How does a small protein grip a greasy patch ringed with charges? That is the problem posed by the crossover junction endodeoxyribonuclease RusA from Xanthomonadaceae, where a helix displays leucine, valine and alanine among arginines and an aspartate. A binder must cover the nonpolar surface without stranding charged groups away from water.

Target sequence: MTKLTLPWPPSVNRYWRSFNGRVLIAAAGRRYRTDVELVMRLAGLRGVGALPVEVAIEAWLPDLRRRDIDNVLKAPLDALTHAGMWEDDSQVMALSIRKAGMDRARPRLELTIRGEGDAD

Starting minibinder, 63 residues: QKRPLNVIVPLNAKTEKEVERGVRKYKKLVERETKGYAESVVVTPAKDKKGNPVAYIDVILKD

In silico complex, binder last:
Amino acid sequence: MTKLTLPWPPSVNRYWRSFNGRVLIAAAGRRYRTDVELVMRLAGLRGVGALPVEVAIEAWLPDLRRRDIDNVLKAPLDALTHAGMWEDDSQVMALSIRKAGMDRARPRLELTIRGEGDAD
Amino acid sequence: QKRPLNVIVPLNAKTEKEVERGVRKYKKLVERETKGYAESVVVTPAKDKKGNPVAYIDVILKD
Repeated sequence: MTKLTLPWPPSVNRYWRSFNGRVLIAAAGRRYRTDVELVMRLAGLRGVGALPVEVAIEAWLPDLRRRDIDNVLKAPLDALTHAGMWEDDSQVMALSIRKAGMDRARPRLELTIRGEGDAD
Repeated sequence: QKRPLNVIVPLNAKTEKEVERGVRKYKKLVERETKGYAESVVVTPAKDKKGNPVAYIDVILKD
């Protein structure tokens, strides 16, 4: 079982941009990917290889703005894949996210990643 | 522009001495991993909701 904290992601419209019908990563997305790579190094994580996993996310929001909770998911999954947490995001067999509260000082995502069959 | 990075990591510590050792270890690790592009690194001992020891890692990165 692996636990880690990710920084609060940039909004989806700042993470990606469109060019000629293609979706490309924008500067804020590239920075977020770099930050997630740093987090993995700081946490001493090498990733799960090809292991099937279940992912649970607790979101600590930066403010009280209304947000679609599913829009928060894409950036962390992209950045974790880019950083090598798994080989392919198809390894994520179950995914949950909930709003845990607000924390203006340390907005963040707290992740629990566990292999199939791991106990809590 | 400056970019804050806030990370919480668990400490496997049962004594105050082990907590202090863990905090120092993380500070050295973060300073190594952010060499040349961190403006400040602060590592603070704390406890999570269940009372387990954790470290708050607060870094200010240069843009």

All structures and outcomes here come from computed models of the complex, not from measurements. Each candidate is compared with the baseline, the best design so far, and its substitution carries forward only if it outperforms that baseline.

## Candidate 1: D63→Q

The binder's last residue, D63, grazes target R31. Does neutralizing it matter?

Result: The candidate ties with the baseline in silico. Q63 grazes the same arginine, so the charge seems to contribute little.

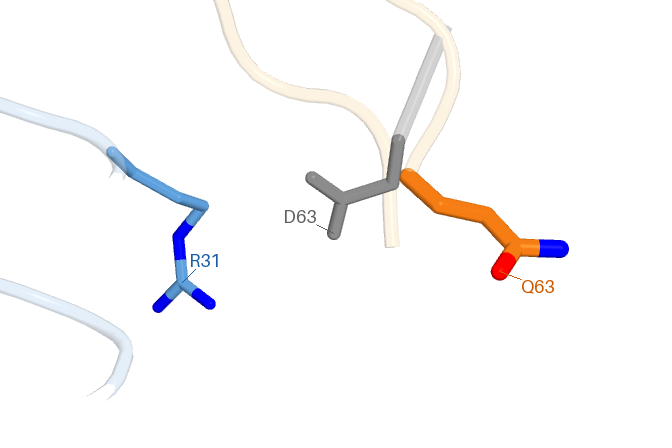
D63→Q near target R31, with the old side chain gray, the new one orange and target residues blue. Each close-up shows one of several predicted models, with close polar atoms joined by dashes; only those that persist from model to model count as bonds in the text.

## Candidate 2: Y37→I

Y37, in a binder loop, brushes target L38. How does a smaller, branched side chain fare?

Result: It outperforms the baseline in silico and is kept. I37 makes no consistent target contact, so the contacts leave the gain unexplained.

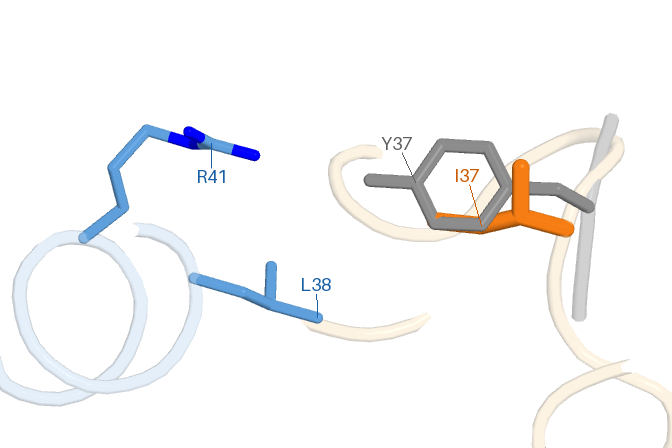
Y37→I with target L38 and R41.

## Candidate 3: L61→S

On the binder's third strand, L61 lightly touches target D35 and L38. What does a small, polar serine do here?

Result: The candidate underperforms by a wide margin in silico. It cannot be placed reliably on the target. Leucine may support the fold or interface more than its light contacts suggest.

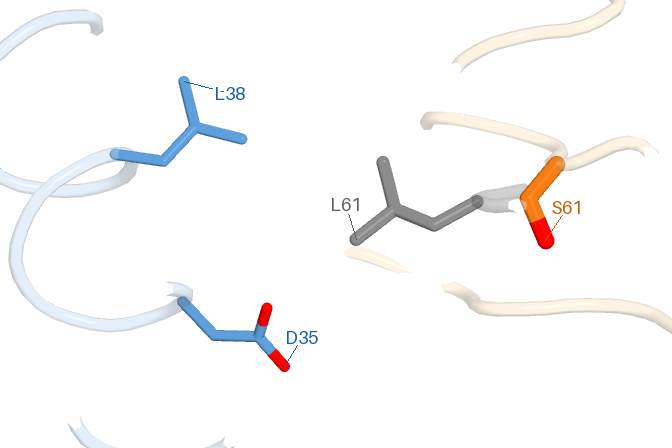
L61→S, overlaid on the earlier design's pose, with target D35 and L38.

## Candidate 4: L29→F

L29, in the binder's first helix, just reaches target L42. What follows from an aromatic ring?

Result: This candidate far outperforms the baseline in silico and replaces it. F29 packs against target L42, as do binder V7 and T34, and V7 also meets target A43. Binder N6 and Y56 lose their packing against target R106. Fuller enclosure of the target's leucine probably outweighs that loss.

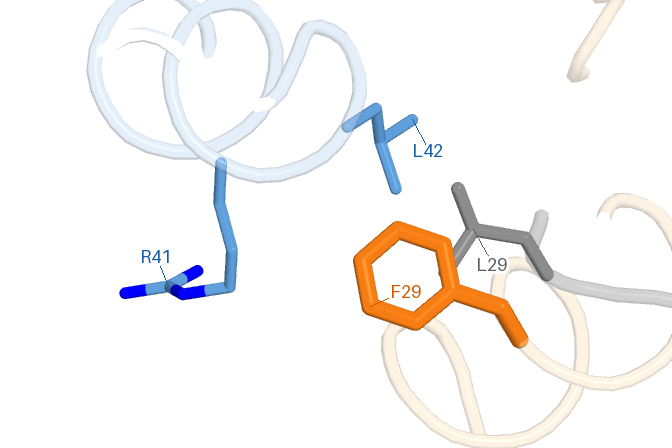
L29→F with target R41 and L42.

## Candidate 5: R3→K

R3, on the binder's first strand, forms a salt bridge with target D35 and rests against target R31 despite their like charges. Can lysine stand in?

Result: In silico, lysine underperforms severely. It loses both partners and lies against target P7. Arginine's flat guanidinium group, able to stack on another arginine while pairing with a carboxylate, likely offers more than charge alone.

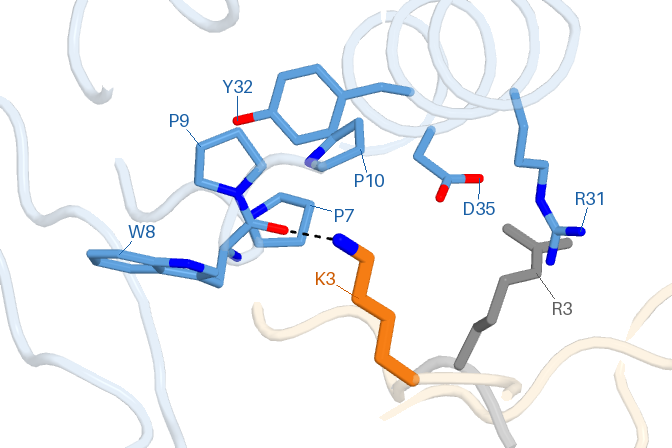
R3→K with target residues including P7, R31 and D35.

## Candidate 6: Y56→E

Y56, on the binder's third strand, now has no stable target contact. Does an acid here change anything?

Result: The candidate outperforms in silico and becomes the baseline. E56 also lacks a stable partner. Longer-range attraction to the target's arginines is possible, but no contact accounts for the gain.

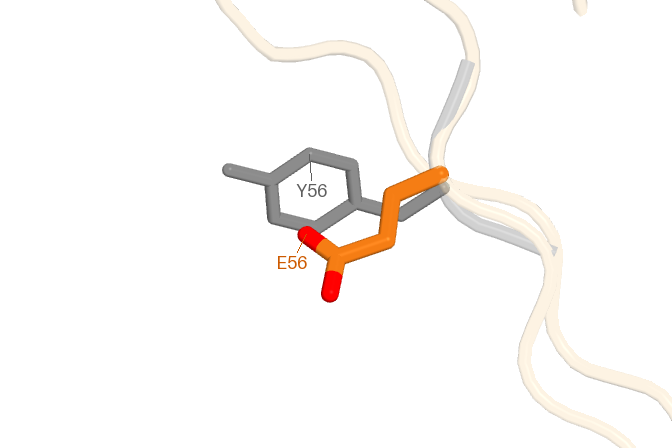
Y56→E, with no target residue close enough to draw.

## Candidate 7: D63→Q

Binder D63 still grazes target R31. How does glutamine behave in the current baseline?

Result: The two designs are about level in silico. Q63 has no persistent contact, suggesting that the light touch is dispensable.

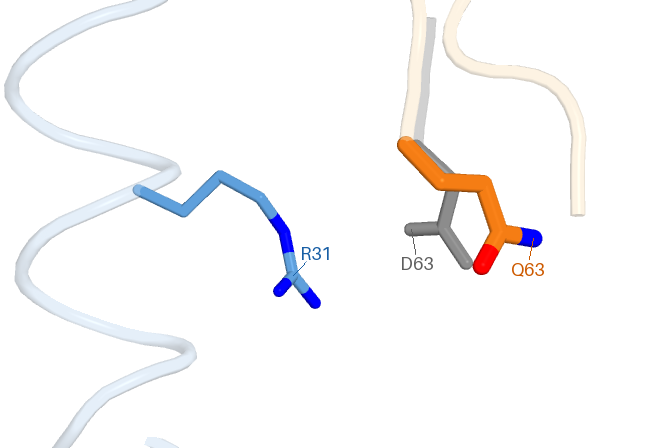
D63→Q beside target R31.

## Candidate 8: N6→Y

N6, on the binder's first strand, skims target T5. What does a tyrosine bring?

Result: Performance in silico is essentially unchanged, so N6 stays. Y6 packs against target R106, and binder D58 gains a salt bridge to that arginine. Added contacts need not improve a design.

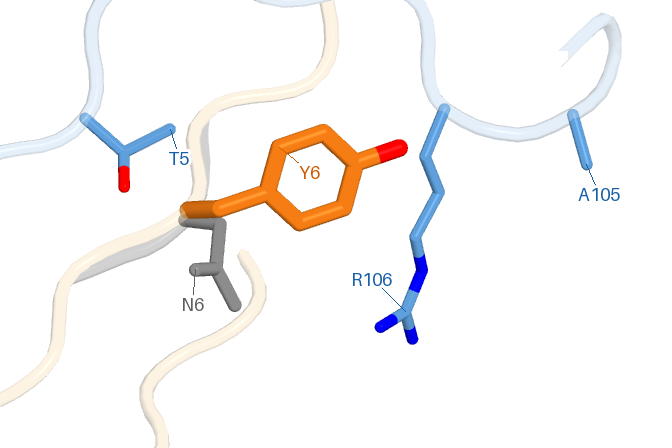
N6→Y with target T5, A105 and R106.

## Candidate 9: E33→D

From the binder's helix, E33 forms a salt bridge with target R41 and leans on target L42. What if the acid is one carbon shorter?

Result: Aspartate underperforms in silico. D33 keeps the salt bridge and packs against that arginine, but loses the leucine. Glutamate's length probably lets it serve both.

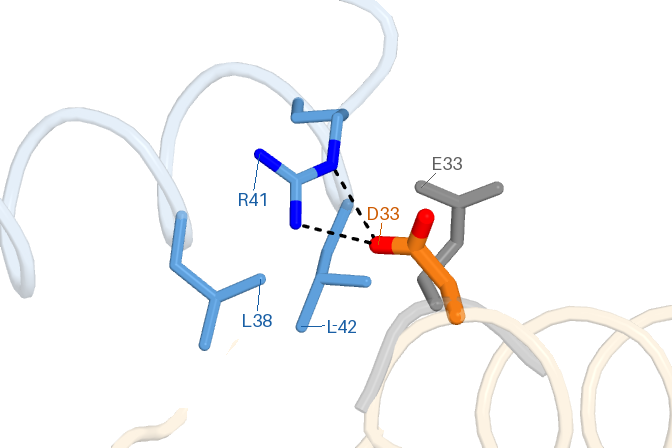
E33→D with target L38, R41 and L42.

## Candidate 10: L61→Y

In the current baseline, binder L61 packs against target L38. Does a larger, aromatic residue suit the spot?

Result: It underperforms heavily in silico, and the models give no dependable arrangement of the complex. Taken with serine, this suggests a need for moderate size and nonpolar character.

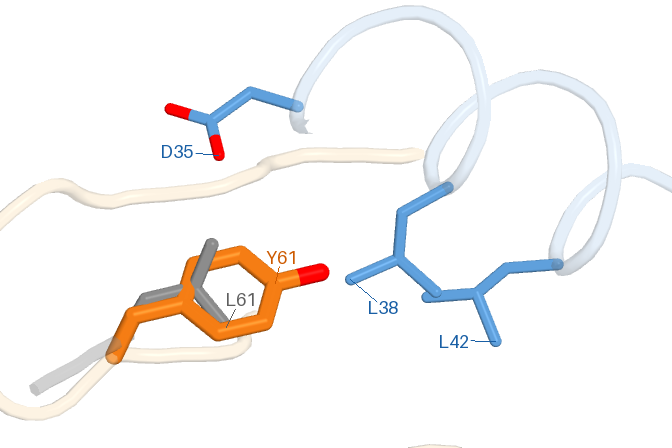
L61→Y, overlaid on the earlier design's pose, with target D35, L38 and L42.

## Candidate 11: R3→T

Binder R3 lies against target R31 and D35, pairing with the acid. How does a short, neutral, strand-favoring threonine compare?

Result: Threonine underperforms in silico, though less than lysine does. T3 contacts target R106 instead. Both replacements lose arginine's partners, the likely cost, but the contacts do not explain why lysine fares worse.

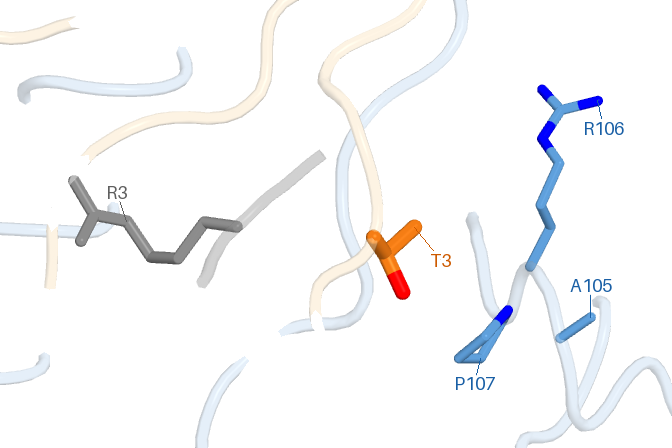
R3→T, with the old binder overlaid on the new pose, near target A105, R106 and P107.

## Candidate 12: E33→W

Binder E33 engages target R41 by charge and target L42 by packing. Can tryptophan's broad ring take over?

Result: The candidate greatly underperforms in silico. Its placement is uncertain, so new contacts cannot be trusted. Lost charge and excess bulk are plausible causes.

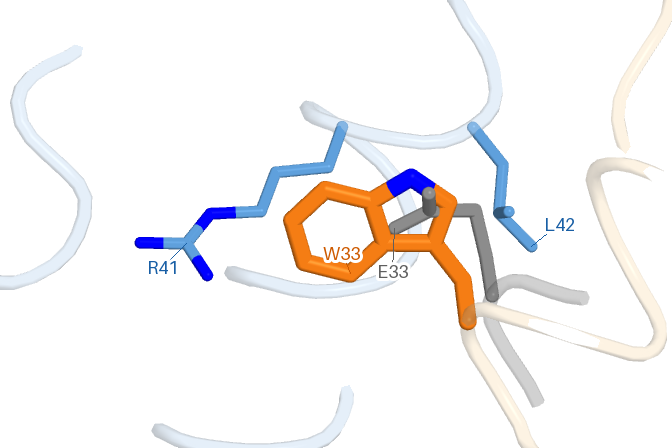
E33→W with target R41 and L42.

## Candidate 13: L61→E

Binder L61 rests on target L38, with charged residues nearby. What happens when it carries a charge itself?

Result: Glutamate underperforms sharply in silico. E61 forms a salt bridge with target R31 but sits near the like-charged target D35, which binder L5 now touches. Repulsion and lost nonpolar packing probably outweigh the new pair.

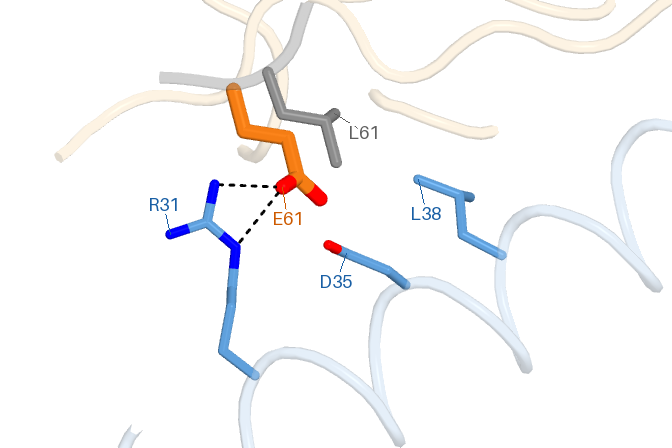
L61→E with target R31, D35 and L38.

## Candidate 14: E33→Y

Binder E33 spans target R41 and L42. How does tyrosine, a ring with a polar tip, do?

Result: In silico, it underperforms the baseline. Y33 packs against target L38, R41 and L42, but wider coverage apparently cannot repay the missing salt bridge.

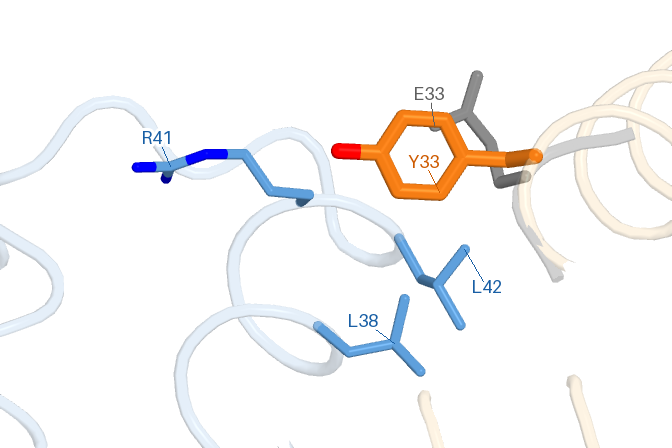
E33→Y with target L38, R41 and L42.

## Candidate 15: V9→F

V9, on the binder's first strand, sits against target A43. What is the effect of more nonpolar bulk?

Result: Phenylalanine underperforms valine in silico. F9 meets the same alanine and gains no other partner, so the ring may simply be harder to accommodate.

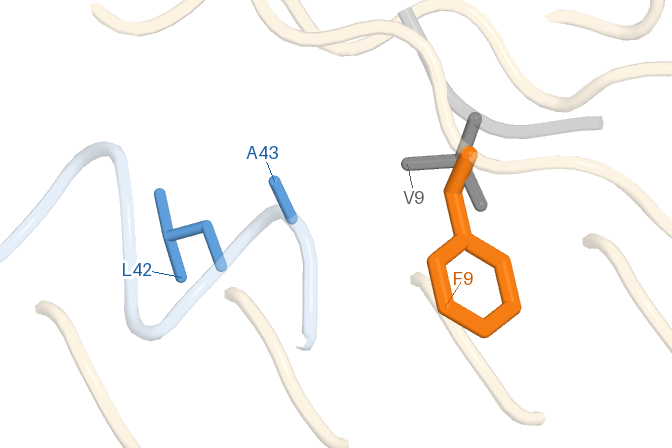
V9→F with target L42 and A43.

## Candidate 16: I37→W

In the binder's loop, I37 now brushes target L38. How does tryptophan's longer reach play out?

Result: The candidate underperforms in silico, although W37 packs against target T34 and L38. Isoleucine beats both aromatics tried here, hinting that this loop prefers a compact side chain.

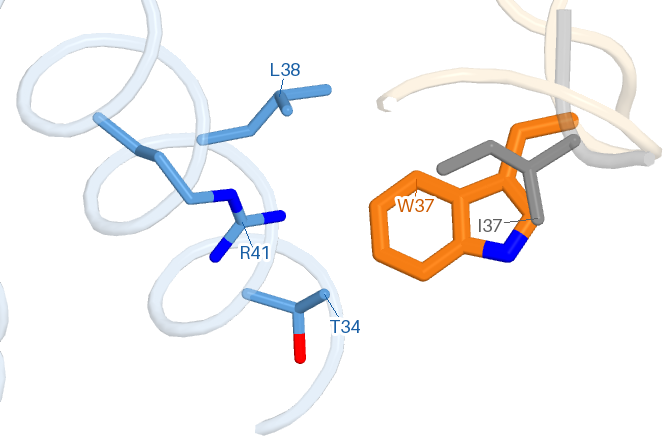
I37→W with target T34, L38 and R41.

## Candidate 17: D63→G

Binder D63 makes only glancing contact with target R31. What if its side chain goes altogether?

Result: Glycine roughly matches the baseline in silico and is not adopted. G63 holds no regular contact, consistent with a tolerant chain end.

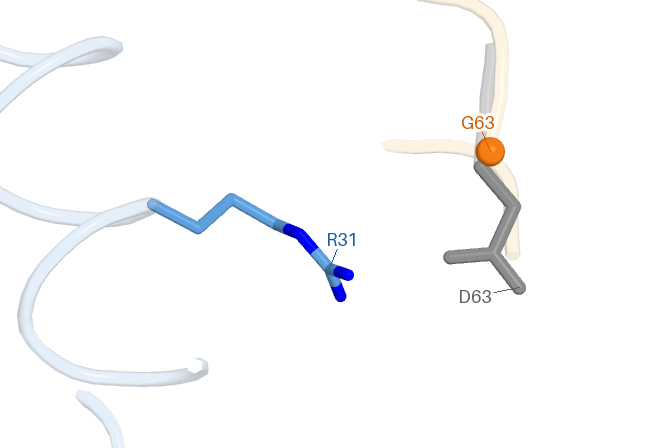
D63→G beside target R31.

## Candidate 18: V7→Y

On the binder's first strand, V7 nestles among target V39, L42 and A43. What does tyrosine make of this site?

Result: It underperforms by a large margin in silico. Y7 still packs against target L42 and A43 and hydrogen-bonds to that leucine's backbone, but loses target V39. Binder Q1 and R3 gain contacts with target P107 and P7, respectively, and binder N6 forms a backbone hydrogen bond with target T5. Meanwhile, binder V30 leaves target L42. The ring probably pushes the binder out of its close fit.

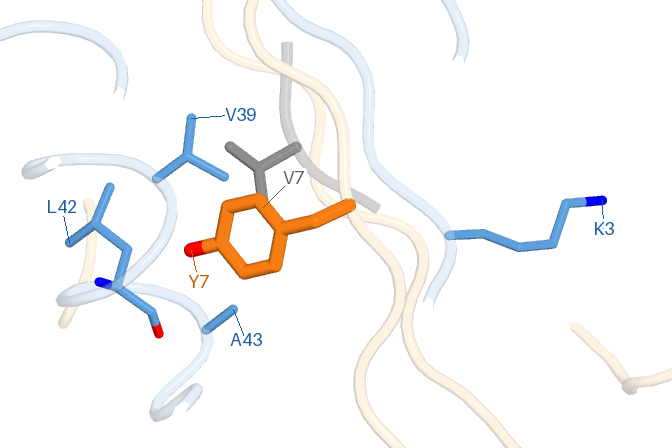
V7→Y with target K3, V39, L42 and A43.

## Candidate 19: I57→A

I57, on the binder's third strand, has no lasting target contact. Does trimming it make a difference?

Result: Alanine outperforms the baseline in silico and is kept. A57 likewise stays clear of the target, but binder E33 gains packing against target R41. A small adjustment within the binder may be responsible.

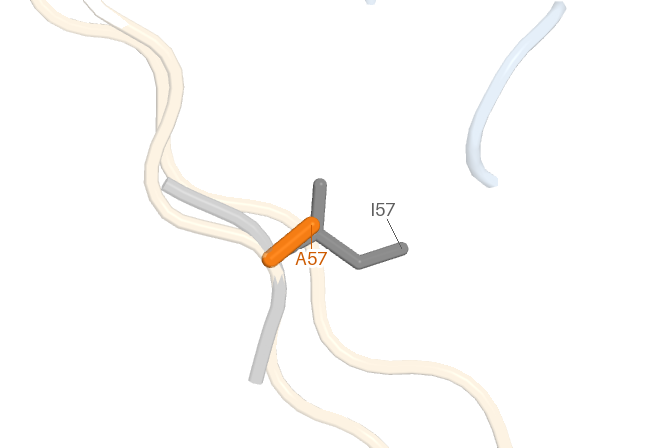
I57→A, with no target residue close enough to draw.

## What the predictions favor

The best design of the series carries L29→F + Y37→I + Y56→E + I57→A and far outperforms the start in silico, with a confidently predicted interface.

Final sequence: QKRPLNVIVPLNAKTEKEVERGVRKYKKFVERETKGIAESVVVTPAKDKKGNPVAEADVILKD

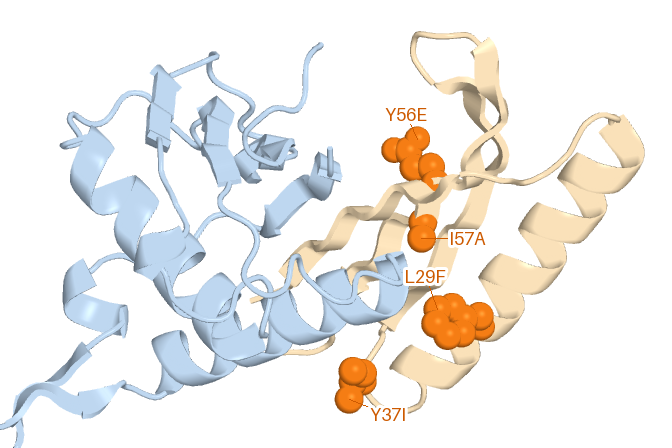
The whole final complex, with the target pale blue, the binder pale orange and side chains that differ from the start as orange spheres.

The predictions favor a close nonpolar fit over target L38, V39, L42 and A43. The binder's strands supply L5, V7, V9 and L61, with compact valines preferred at 7 and 9 and leucine at 61. Its helix surrounds target L42 with aromatic F29, V30 and T34, while binder Y26 hydrogen-bonds to that leucine's backbone.

At the rim, the models prefer charged side chains that also pack: arginine at binder position 3 for target D35 and R31, and glutamate at 33 for target R41 and L42. Binder I37, E56 and A57 seem to help indirectly, while positions 6 and 63 tolerate the substitutions tried.

For predicted binding, avoid bulky rings at binder positions 7, 9, 33, 37 and 61, polar residues at 61, and swaps at 3 or 33 that keep the charge but sacrifice shape or reach.